The target was the SSCRP protein from Diaporthe.

Target sequence: MHTLIFAHLILVQLGVTATRSPLKRELDKVVCRIPGYDHANKGTVEDGIAYLRGHDPQEVDVCHQPGGGGCPSRVSCDKSAAIYVCNDDPDHDKTLGLSDVADRAQSILDTEGCVWHPSTSHVVQGQAFDDGGWNVIVGIKNGDSC

Starting binder: MYFALSDLTRQEDGYYFVYRLNEDGTPGDIVAALYVRNGKIYPAQGFELFANLDLDREDLRARRAR

Backbone model:
């Protein structure tokens, strides 16, 4: 014999906890799923990040062009999982540290919307921007391979 | 704060995201990234199709990438 008790639930699950969740936004200049690039295996991109952090010399030059969108450089690629660095400043070439490029690539991997799980492995695709006018892309440019 | 695209030429140098407005007027998906430099607007890498963006588009808004 089951007795149903109708509790008068006055629930005031009152949330004074209008807590802004702690933001992971030390750098939130990231967009995911940008046009012109396919996704890459996340683990292979992680190997690329480690490669950049250990690289000697650390310096990479990225040229500018007057219309913006300067010479994109592919700084890591394995199994069609690539890391690109690009200069959007129309006036200045940049000399960048490959560890700084790796940090931007990592921020893409740390951005929830940029990583997903289409079958048995995680994949990643996105772009991170730096206040200095340069950016990093993780993925594989359409038509590119390695 | 989201602002009209025509205001981009008065903004500080830096990256800006362009949002398409939802039907209710709230900002929706990011549709482009732009670099502003000395009051001029350049598409970020990957967004070259936006090189001739009509700044009078009323369905778009911009905000500094943060």
């Amino acid at each position: 014999m089951h007795t149903l008790i109708f509790a008068h639930l006055i629930l005031v699950q009152l949330g004074v906890t209008a807590t802004r969740s702690p933001l992971k936004r030390e750098l939130d200049k990231v967009v995911c799923r940008i046009p012109g690039y396919d996704h890459a295996n996340k683990g292979t991109v992680e190997d690329g990040i480690a490669y950049l952090r250990g690289h000697d010399p650390q310096e990479v030059d990225v040229c500018h062009q007057p219309g913006g969108g300067g010479c994109p450089s592919r700084v890591s690629c394995d199994k069609s999982a690539a890391i690109y660095v690009c200069n959007d400043d129309p006036d200045h070439d940049k000399t960048l540290g490959l560890s700084d490029v790796a940090d931007r690539a990592q921020s893409i991997l740390d951005t929830e919307g940029c990583v997903w799980h289409p079958s048995t492995s995680h994949v990643v695709q996105g772009q991170a921007f730096d206040d200095g006018g340069w950016n990093v892309i993780v993925g594989i440019k359409n038509g590119d391979s390695c | 704060m989201y602002f009209a695209l025509s205001d981009l030429t008065r903004q500080e140098d830096g990256y800006y995201f362009v949002y398409r407005l939802n039907e209710d007027g709230t900002p929706g998906d990011i549709v482009a990234a732009l670099y502003v430099r000395n009051g001029k607007i350049y598409p970020a890498q990957g967004f070259e199709l936006f090189a001739n963006l009509d700044l009078d588009r009323e369905d778009l808004r911009a905000r500094r990438a943060r």

All structures and changes in binding described here were predicted by computation, and none was checked by experiment.

Design 1 changed binder tyrosine 15 to leucine, isoleucine 30 to leucine and glycine 46 to isoleucine. Together these were predicted to reduce affinity greatly, and no reliable complex emerged. On the binder's first strand, Tyr15 had lain against target Asp88, Phe129, Asp130, Gly133 and Trp134, hydrogen bonding to Asp88 and the backbone of Gly133 and Trp134. Leucine lacks both ring and hydroxyl, a plausible cause, though the two loop edits may have contributed.

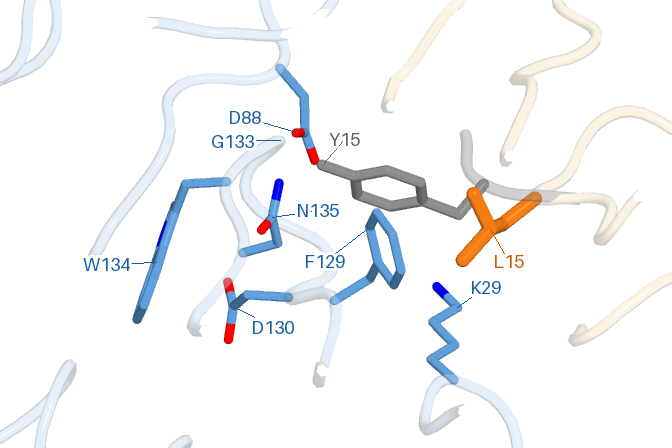
Binder tyrosine 15 to leucine, with the old side chain gray, the new one orange, and target residues including Asp88, Phe129 and Trp134 blue. Each close-up shows one of several predicted models, with close polar atoms joined by dashes; the text goes by what most predictions agree on, which may be fewer bonds.

Design 2 took binder tyrosine 35 to tryptophan, tyrosine 42 to phenylalanine and arginine 64 to glutamate. The predicted result was a loss of binding relative to the start. Trp35, on the second strand, lost the tyrosine's contacts with target Asp88 and Gly133, while Phe42, on the third, lost target Gly68. Glu64 gave up a faint contact with target Asp131. The binder shifted, perhaps because the larger ring fitted poorly.

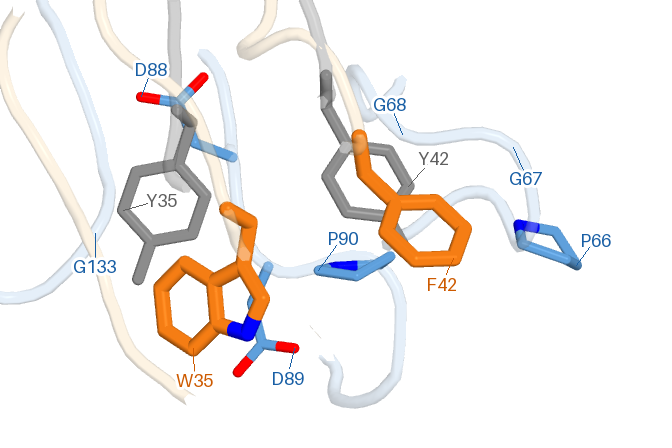
Binder tyrosine 35 to tryptophan and tyrosine 42 to phenylalanine, with target Gly67, Gly68, Asp88, Pro90 and Gly133.

For design 3, binder tyrosine 15 to phenylalanine and tyrosine 35 to glutamine, the computed verdict was much worse binding than at the start. The complex could not be modelled reliably. Phe15 kept the ring without its hydroxyl, and Gln35 removed the ring that had covered target Pro90, so either loss could have been responsible.

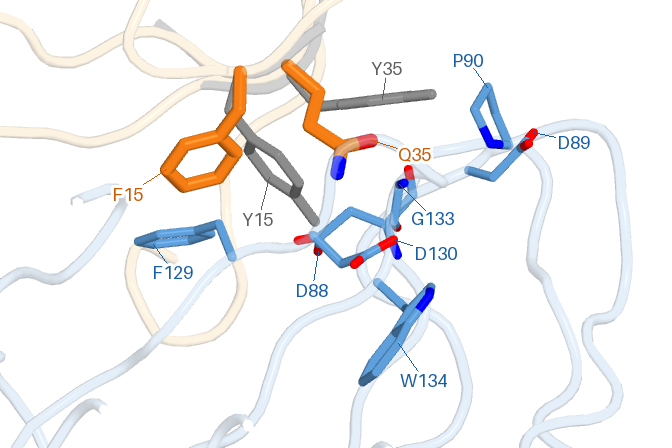
Binder tyrosine 15 to phenylalanine and tyrosine 35 to glutamine, laid onto the earlier pose, with target Asp88, Pro90 and Phe129.

In design 4, binder arginine 64 to valine and alanine 65 to glutamine left the predicted hold looser than in the starting design. Near the binder's end, Gln65 reached target Lys29, but Val64 offered no positive charge to target Asp131. Elsewhere, binder Tyr15 lost target Trp134 and binder Tyr35 lost target Asp89 and Pro90, which may have outweighed the gains.

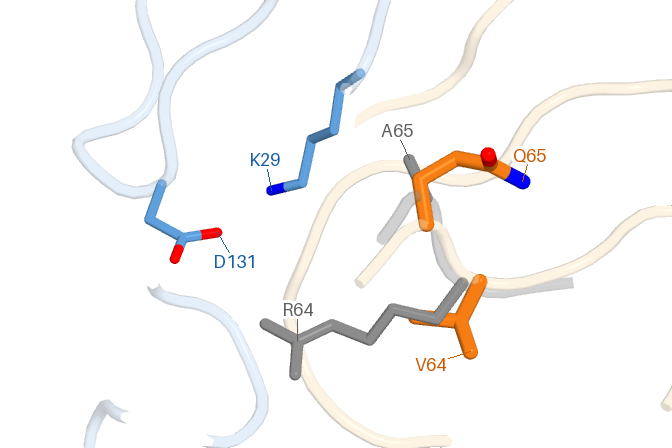
Binder alanine 65 to glutamine and arginine 64 to valine, with target Lys29 and Asp131.

Design 5 made binder arginine 37 to threonine and alanine 65 to lysine, and its modelled binding strength seemed lower than at the start. Arg37, on the second strand, had formed salt bridges with target Asp89 and Asp91 and a hydrogen bond with His92. The short, neutral threonine only rested on target Pro90, probably leaving this acidic loop without a partner. Lys65 touched target Lys29.

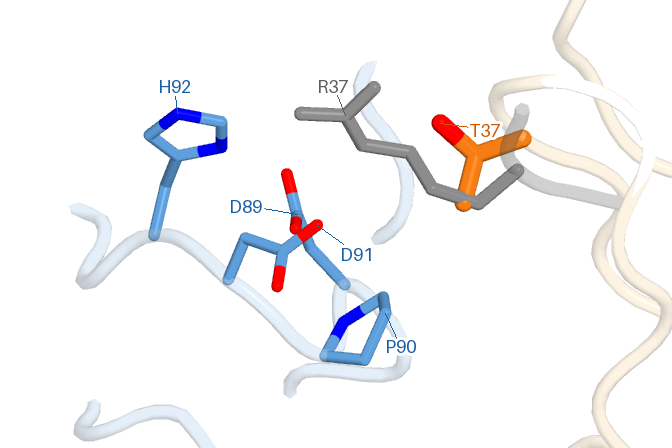
Binder arginine 37 to threonine, with target Asp89, Pro90, Asp91 and His92.

Design 6 combined binder phenylalanine 17 to arginine, tyrosine 35 to phenylalanine and arginine 64 to aspartate. The combination was expected to reduce affinity sharply and gave no dependable pose. Phe17, on the first strand, had packed against target Lys29, Val31 and Phe129. Arginine seems ill suited to hydrophobic groups flanked by a positive charge, but its effect was not isolated.

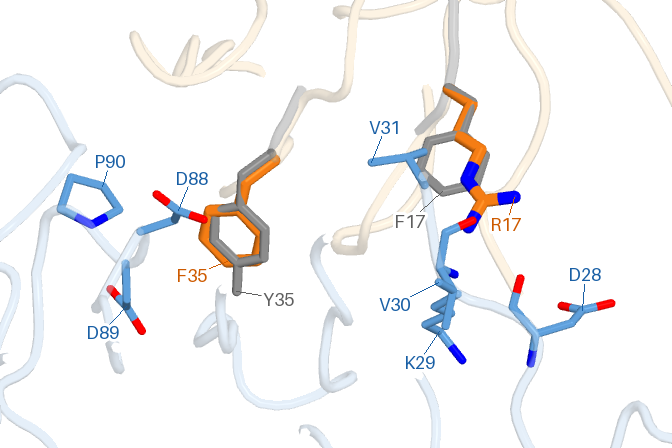
Binder tyrosine 35 to phenylalanine and phenylalanine 17 to arginine, laid onto the earlier pose, with target Lys29, Val31, Asp88 and Pro90.

With design 7, binder tyrosine 15 to isoleucine and glycine 46 to glutamine, the predicted result was a loss of binding against the start, still the best design so far. Ile15 kept target Phe129 and made a backbone hydrogen bond to Asp131, but the tyrosine's hydrogen bonds were gone. Gln46, like the glycine, only grazed target Pro35. The binder moved, suggesting that Tyr15 had helped fix its position.

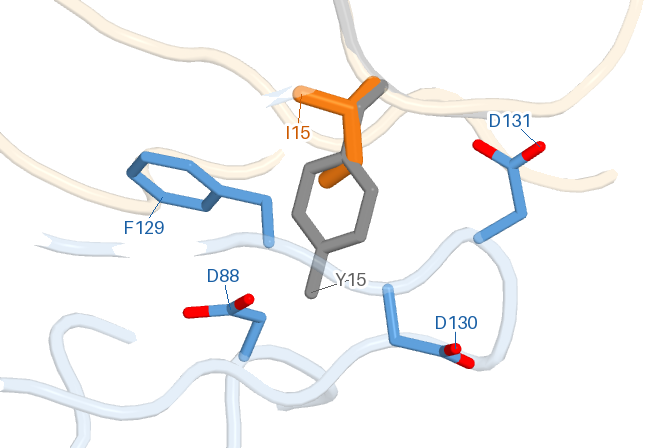
Binder tyrosine 15 to isoleucine, the old binder laid onto the new pose, with target Asp88, Phe129, Asp130 and Asp131.

For design 8, binder aspartate 29 to glutamate and phenylalanine 47 to tryptophan, the computed verdict was improved binding. Trp47, in a loop, kept the phenylalanine's packing on target Val31, Ile34 and Pro35 and added a hydrogen bond to Gln127. Tryptophan offers both a broad nonpolar face and a donor nitrogen, which made it the likelier cause, since binder residue 29 had no lasting target contact before or after. Both edits were carried forward.

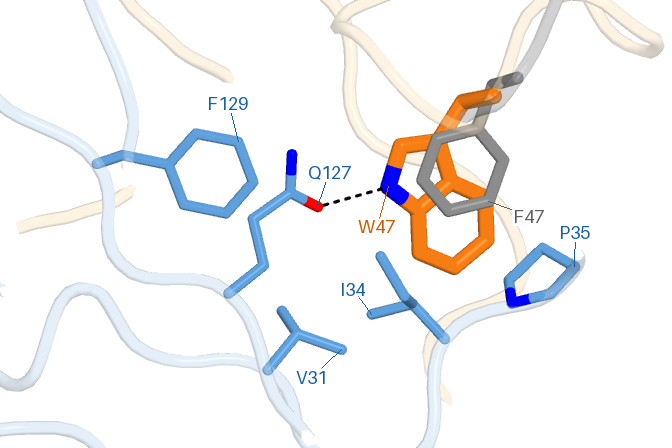
Binder phenylalanine 47 to tryptophan, with target Val31, Ile34, Pro35 and Gln127.

In design 9, binder proline 43 to leucine, glutamine 45 to lysine and arginine 66 to tyrosine left the predicted hold about as it was in design 8. Lys45, in a loop, lost the glutamine's contacts with target Tyr37 and Ile137, gained Gly69 and Asn135, and kept backbone hydrogen bonds to Asp88 and Gln127. Leu43 and Tyr66 only brushed the target. Gains and losses apparently balanced, and the edits were not kept.

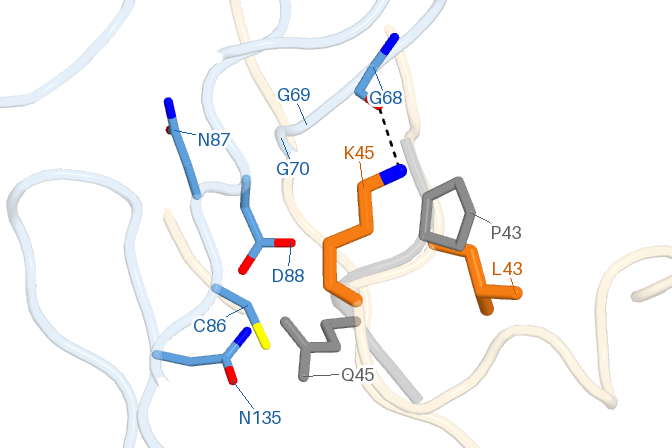
Binder glutamine 45 to lysine and proline 43 to leucine, with target Gly69, Cys86, Asp88 and Asn135.

Design 10 changed binder phenylalanine 17 to tryptophan and glutamine 45 to glutamate. Its modelled binding strength seemed far lower than that of design 8. Trp17 traded target Val31 for Lys29. Glu45 gained a salt bridge with target Lys141 but lost the backbone hydrogen bond to Asp88. The bulkier ring or an acid near target Asp88 may have been costly, and the new salt bridge did not compensate.

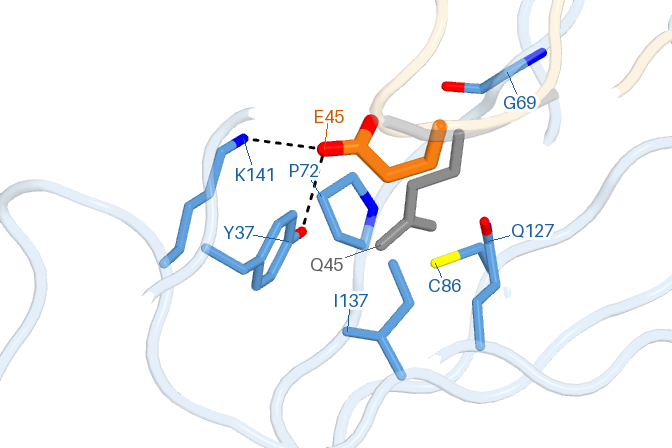
Binder glutamine 45 to glutamate, with target Tyr37, Cys86, Gln127 and Lys141.

Design 11, binder tryptophan 47 to glutamine and arginine 66 to glutamine, was predicted to reduce affinity greatly from that of design 8. Gln47 no longer held target Val31, Ile34, Pro35 or Gln127, and the binder shifted. Gln66 made a backbone hydrogen bond to target Lys29, seemingly a poor exchange for a large ring on a hydrophobic patch.

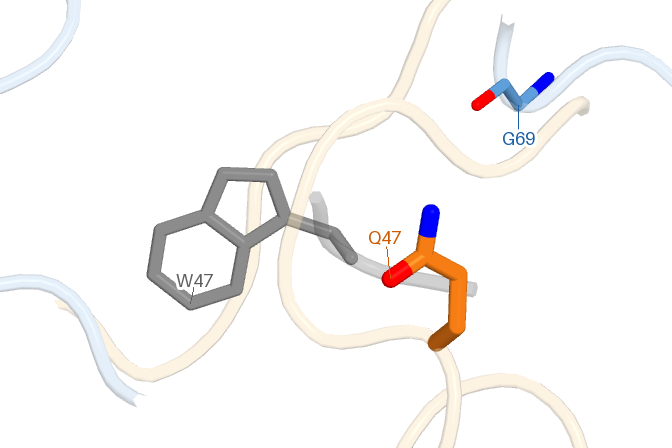
Binder tryptophan 47 to glutamine, the old binder laid onto the new pose, with target Gly69.

Design 12 took binder alanine 33 to valine and leucine 49 to glutamine, and the predicted result was an improvement in binding over design 8. Val33, on the second strand, met target Phe129 as the alanine had, perhaps filling the space better. Gln49 came just within reach of target Pro35. These small differences did not clearly explain the gain. The pair was kept, making this the best design so far.

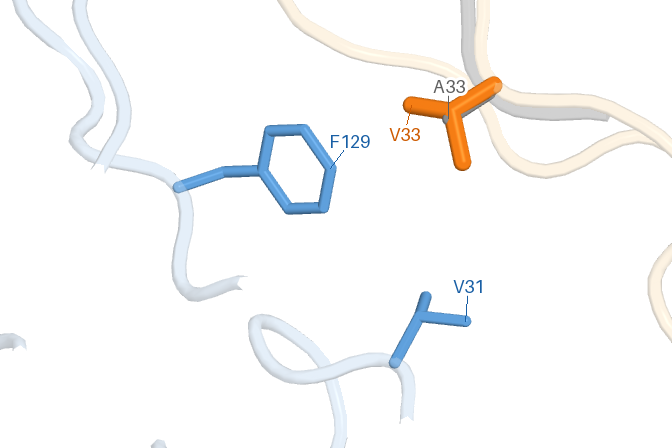
Binder alanine 33 to valine, with target Val31 and Phe129.

For design 13, binder tyrosine 35 to asparagine, arginine 37 to glycine and glutamine 45 to arginine, the computed verdict was far worse binding than design 12. Asn35 and Gly37 lost their grip on the target loop from Asp88 to His92. The binder settled in a different pose, with Arg45 forming salt bridges to target Asp100 and Asp103, close to Arg104. Removing both ring and charge from the second strand probably released the original site.

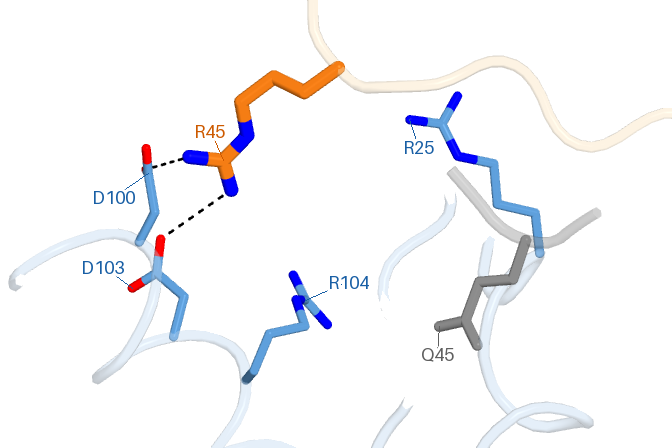
Binder glutamine 45 to arginine, the old binder laid onto the new pose, with target Asp100, Asp103 and Arg104.

In design 14, binder glutamine 45 to tyrosine and glutamate 48 to leucine left the predicted hold roughly level with design 12. Tyr45 added packing on target Gly70 and Ile137 and a hydrogen bond to Lys141, while Leu48 leaned on target Gly69. However, binder Tyr35 lost target Pro90 and binder Arg37 lost target Asp91 and His92, possibly cancelling the benefit. Neither edit was retained.

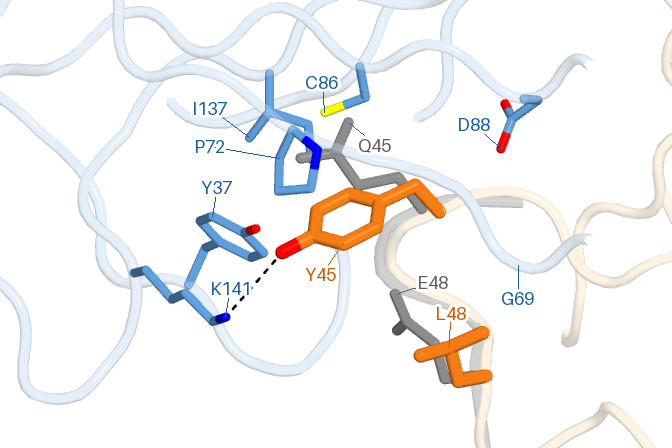
Binder glutamine 45 to tyrosine and glutamate 48 to leucine, with target Gly69, Pro72, Ile137 and Lys141.

Design 15 made binder tyrosine 15 to tryptophan and glutamine 45 to leucine. Its modelled binding strength seemed much lower than that of design 12, with no trustworthy pose. Tryptophan is wider than tyrosine and places its hydrogen bond donor differently, so it may not have fitted between target Asp88 and Trp134. The share due to Leu45 was unknown.

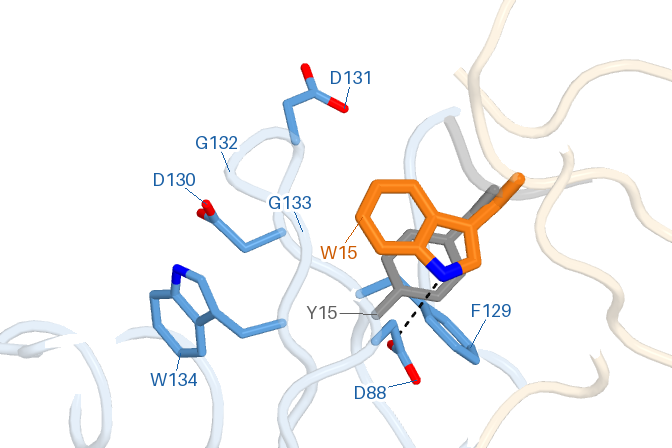
Binder tyrosine 15 to tryptophan, with target Asp88, Phe129, Gly133 and Trp134.

Design 16 combined binder tyrosine 15 to leucine, tyrosine 42 to leucine and glutamine 45 to threonine, and was expected to reduce affinity heavily from that of design 12. Leu15 retained only target Phe129, and Leu42 only target Gly67. Thr45 gained a hydrogen bond to the backbone of target Gly69 but lost its bond to Asp88. The smaller side chains apparently could not span the surfaces the tyrosines had covered.

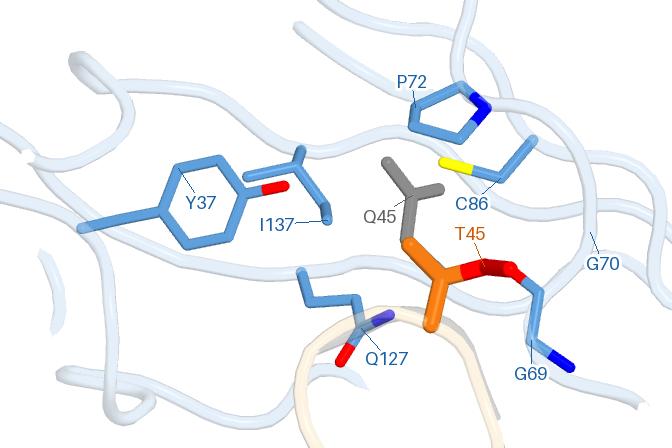
Binder glutamine 45 to threonine, with target Gly69, Pro72, Cys86 and Gln127.

With design 17, binder tyrosine 15 to asparagine and glycine 46 to tryptophan, the predicted result was a large loss of binding against design 12. No reliable complex was obtained. Asparagine can form hydrogen bonds but was probably too short to reach the tyrosine's partners, and Trp46 may have crowded the loop near target Pro35 and Tyr37.

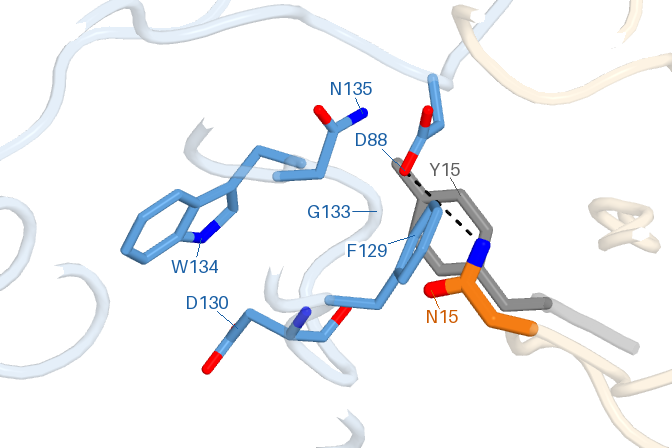
Binder tyrosine 15 to asparagine, with target Asp88, Phe129, Gly133 and Trp134.

For design 18, binder arginine 37 to lysine, glutamine 45 to arginine and alanine 65 to valine, the computed verdict was improved binding over design 12. Lys37 lost the bond to target His92 but preserved the salt bridges to Asp89 and Asp91. Arg45 added hydrogen bonds to the backbone of target Gly69 and Gly70, despite the like charge of Lys141 nearby. Val65 packed on target Lys29, and binder Tyr15 gained a hydrogen bond to target Asn135. Arg45 had also appeared in design 13, so any benefit presumably depended on an intact second strand contact with the acidic loop. All three edits were kept, and none could be credited alone.

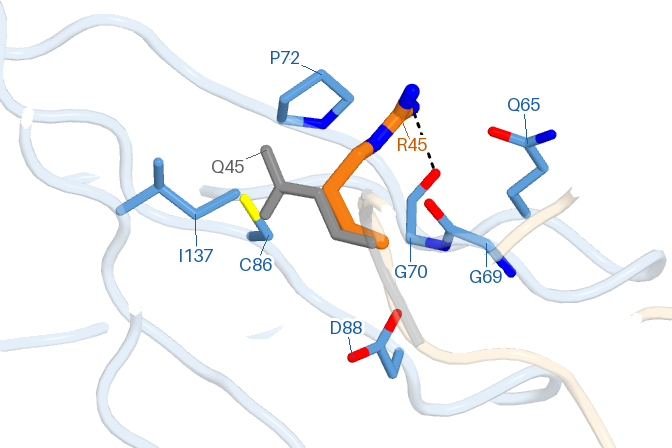
Binder glutamine 45 to arginine, with target Gly69, Gly70, Pro72, Cys86 and Asp88.

Design 18 was the best overall and was predicted to bind far better than the start, with a confidently modelled interface. It carried the edits of designs 8, 12 and 18.

Final binder: MYFALSDLTRQEDGYYFVYRLNEDGTPGEIVAVLYVKNGKIYPARGWEQFANLDLDREDLRARRVR

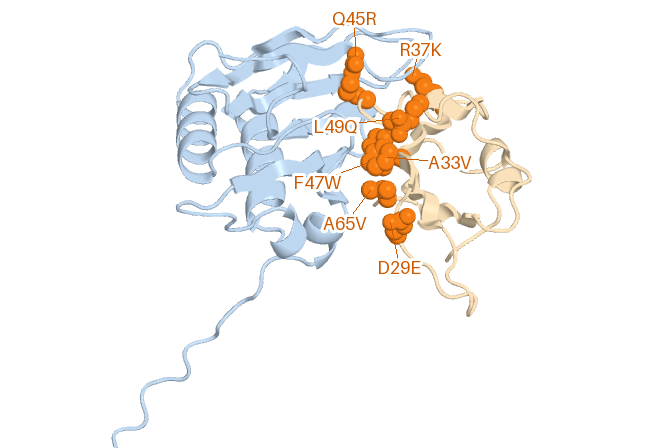
The final complex, with the target pale blue, the binder pale orange and side chains that differ from the start as orange spheres.

Although edits always came in groups, the predictions favored a consistent pattern. Binder position 15 called for tyrosine, with its ring against target Phe129 and Trp134 and a hydrogen bond to Asp88. Every design that replaced it fared worse. The target's loop around Pro90 favored binder Tyr35 and Tyr42 for packing, and a long positive side chain at 37 for its aspartates. The hydrophobic surface from target Val31, Ile34 and Pro35 to Phe129 favored binder Phe17, Val33 and Trp47.

Binder position 45 accepted several side chains in designs that kept its backbone bonds to target Asp88 and Gln127, and arginine also reached the target's glycine-rich loop. At the edge, the best model had binder Arg64 paired with target Asp131 and binder Val65 against target Lys29. The predictions argued against replacing the interface tyrosines, removing the positive charge at binder 37 or 64, or exchanging the rings at binder 17 and 47 for polar side chains.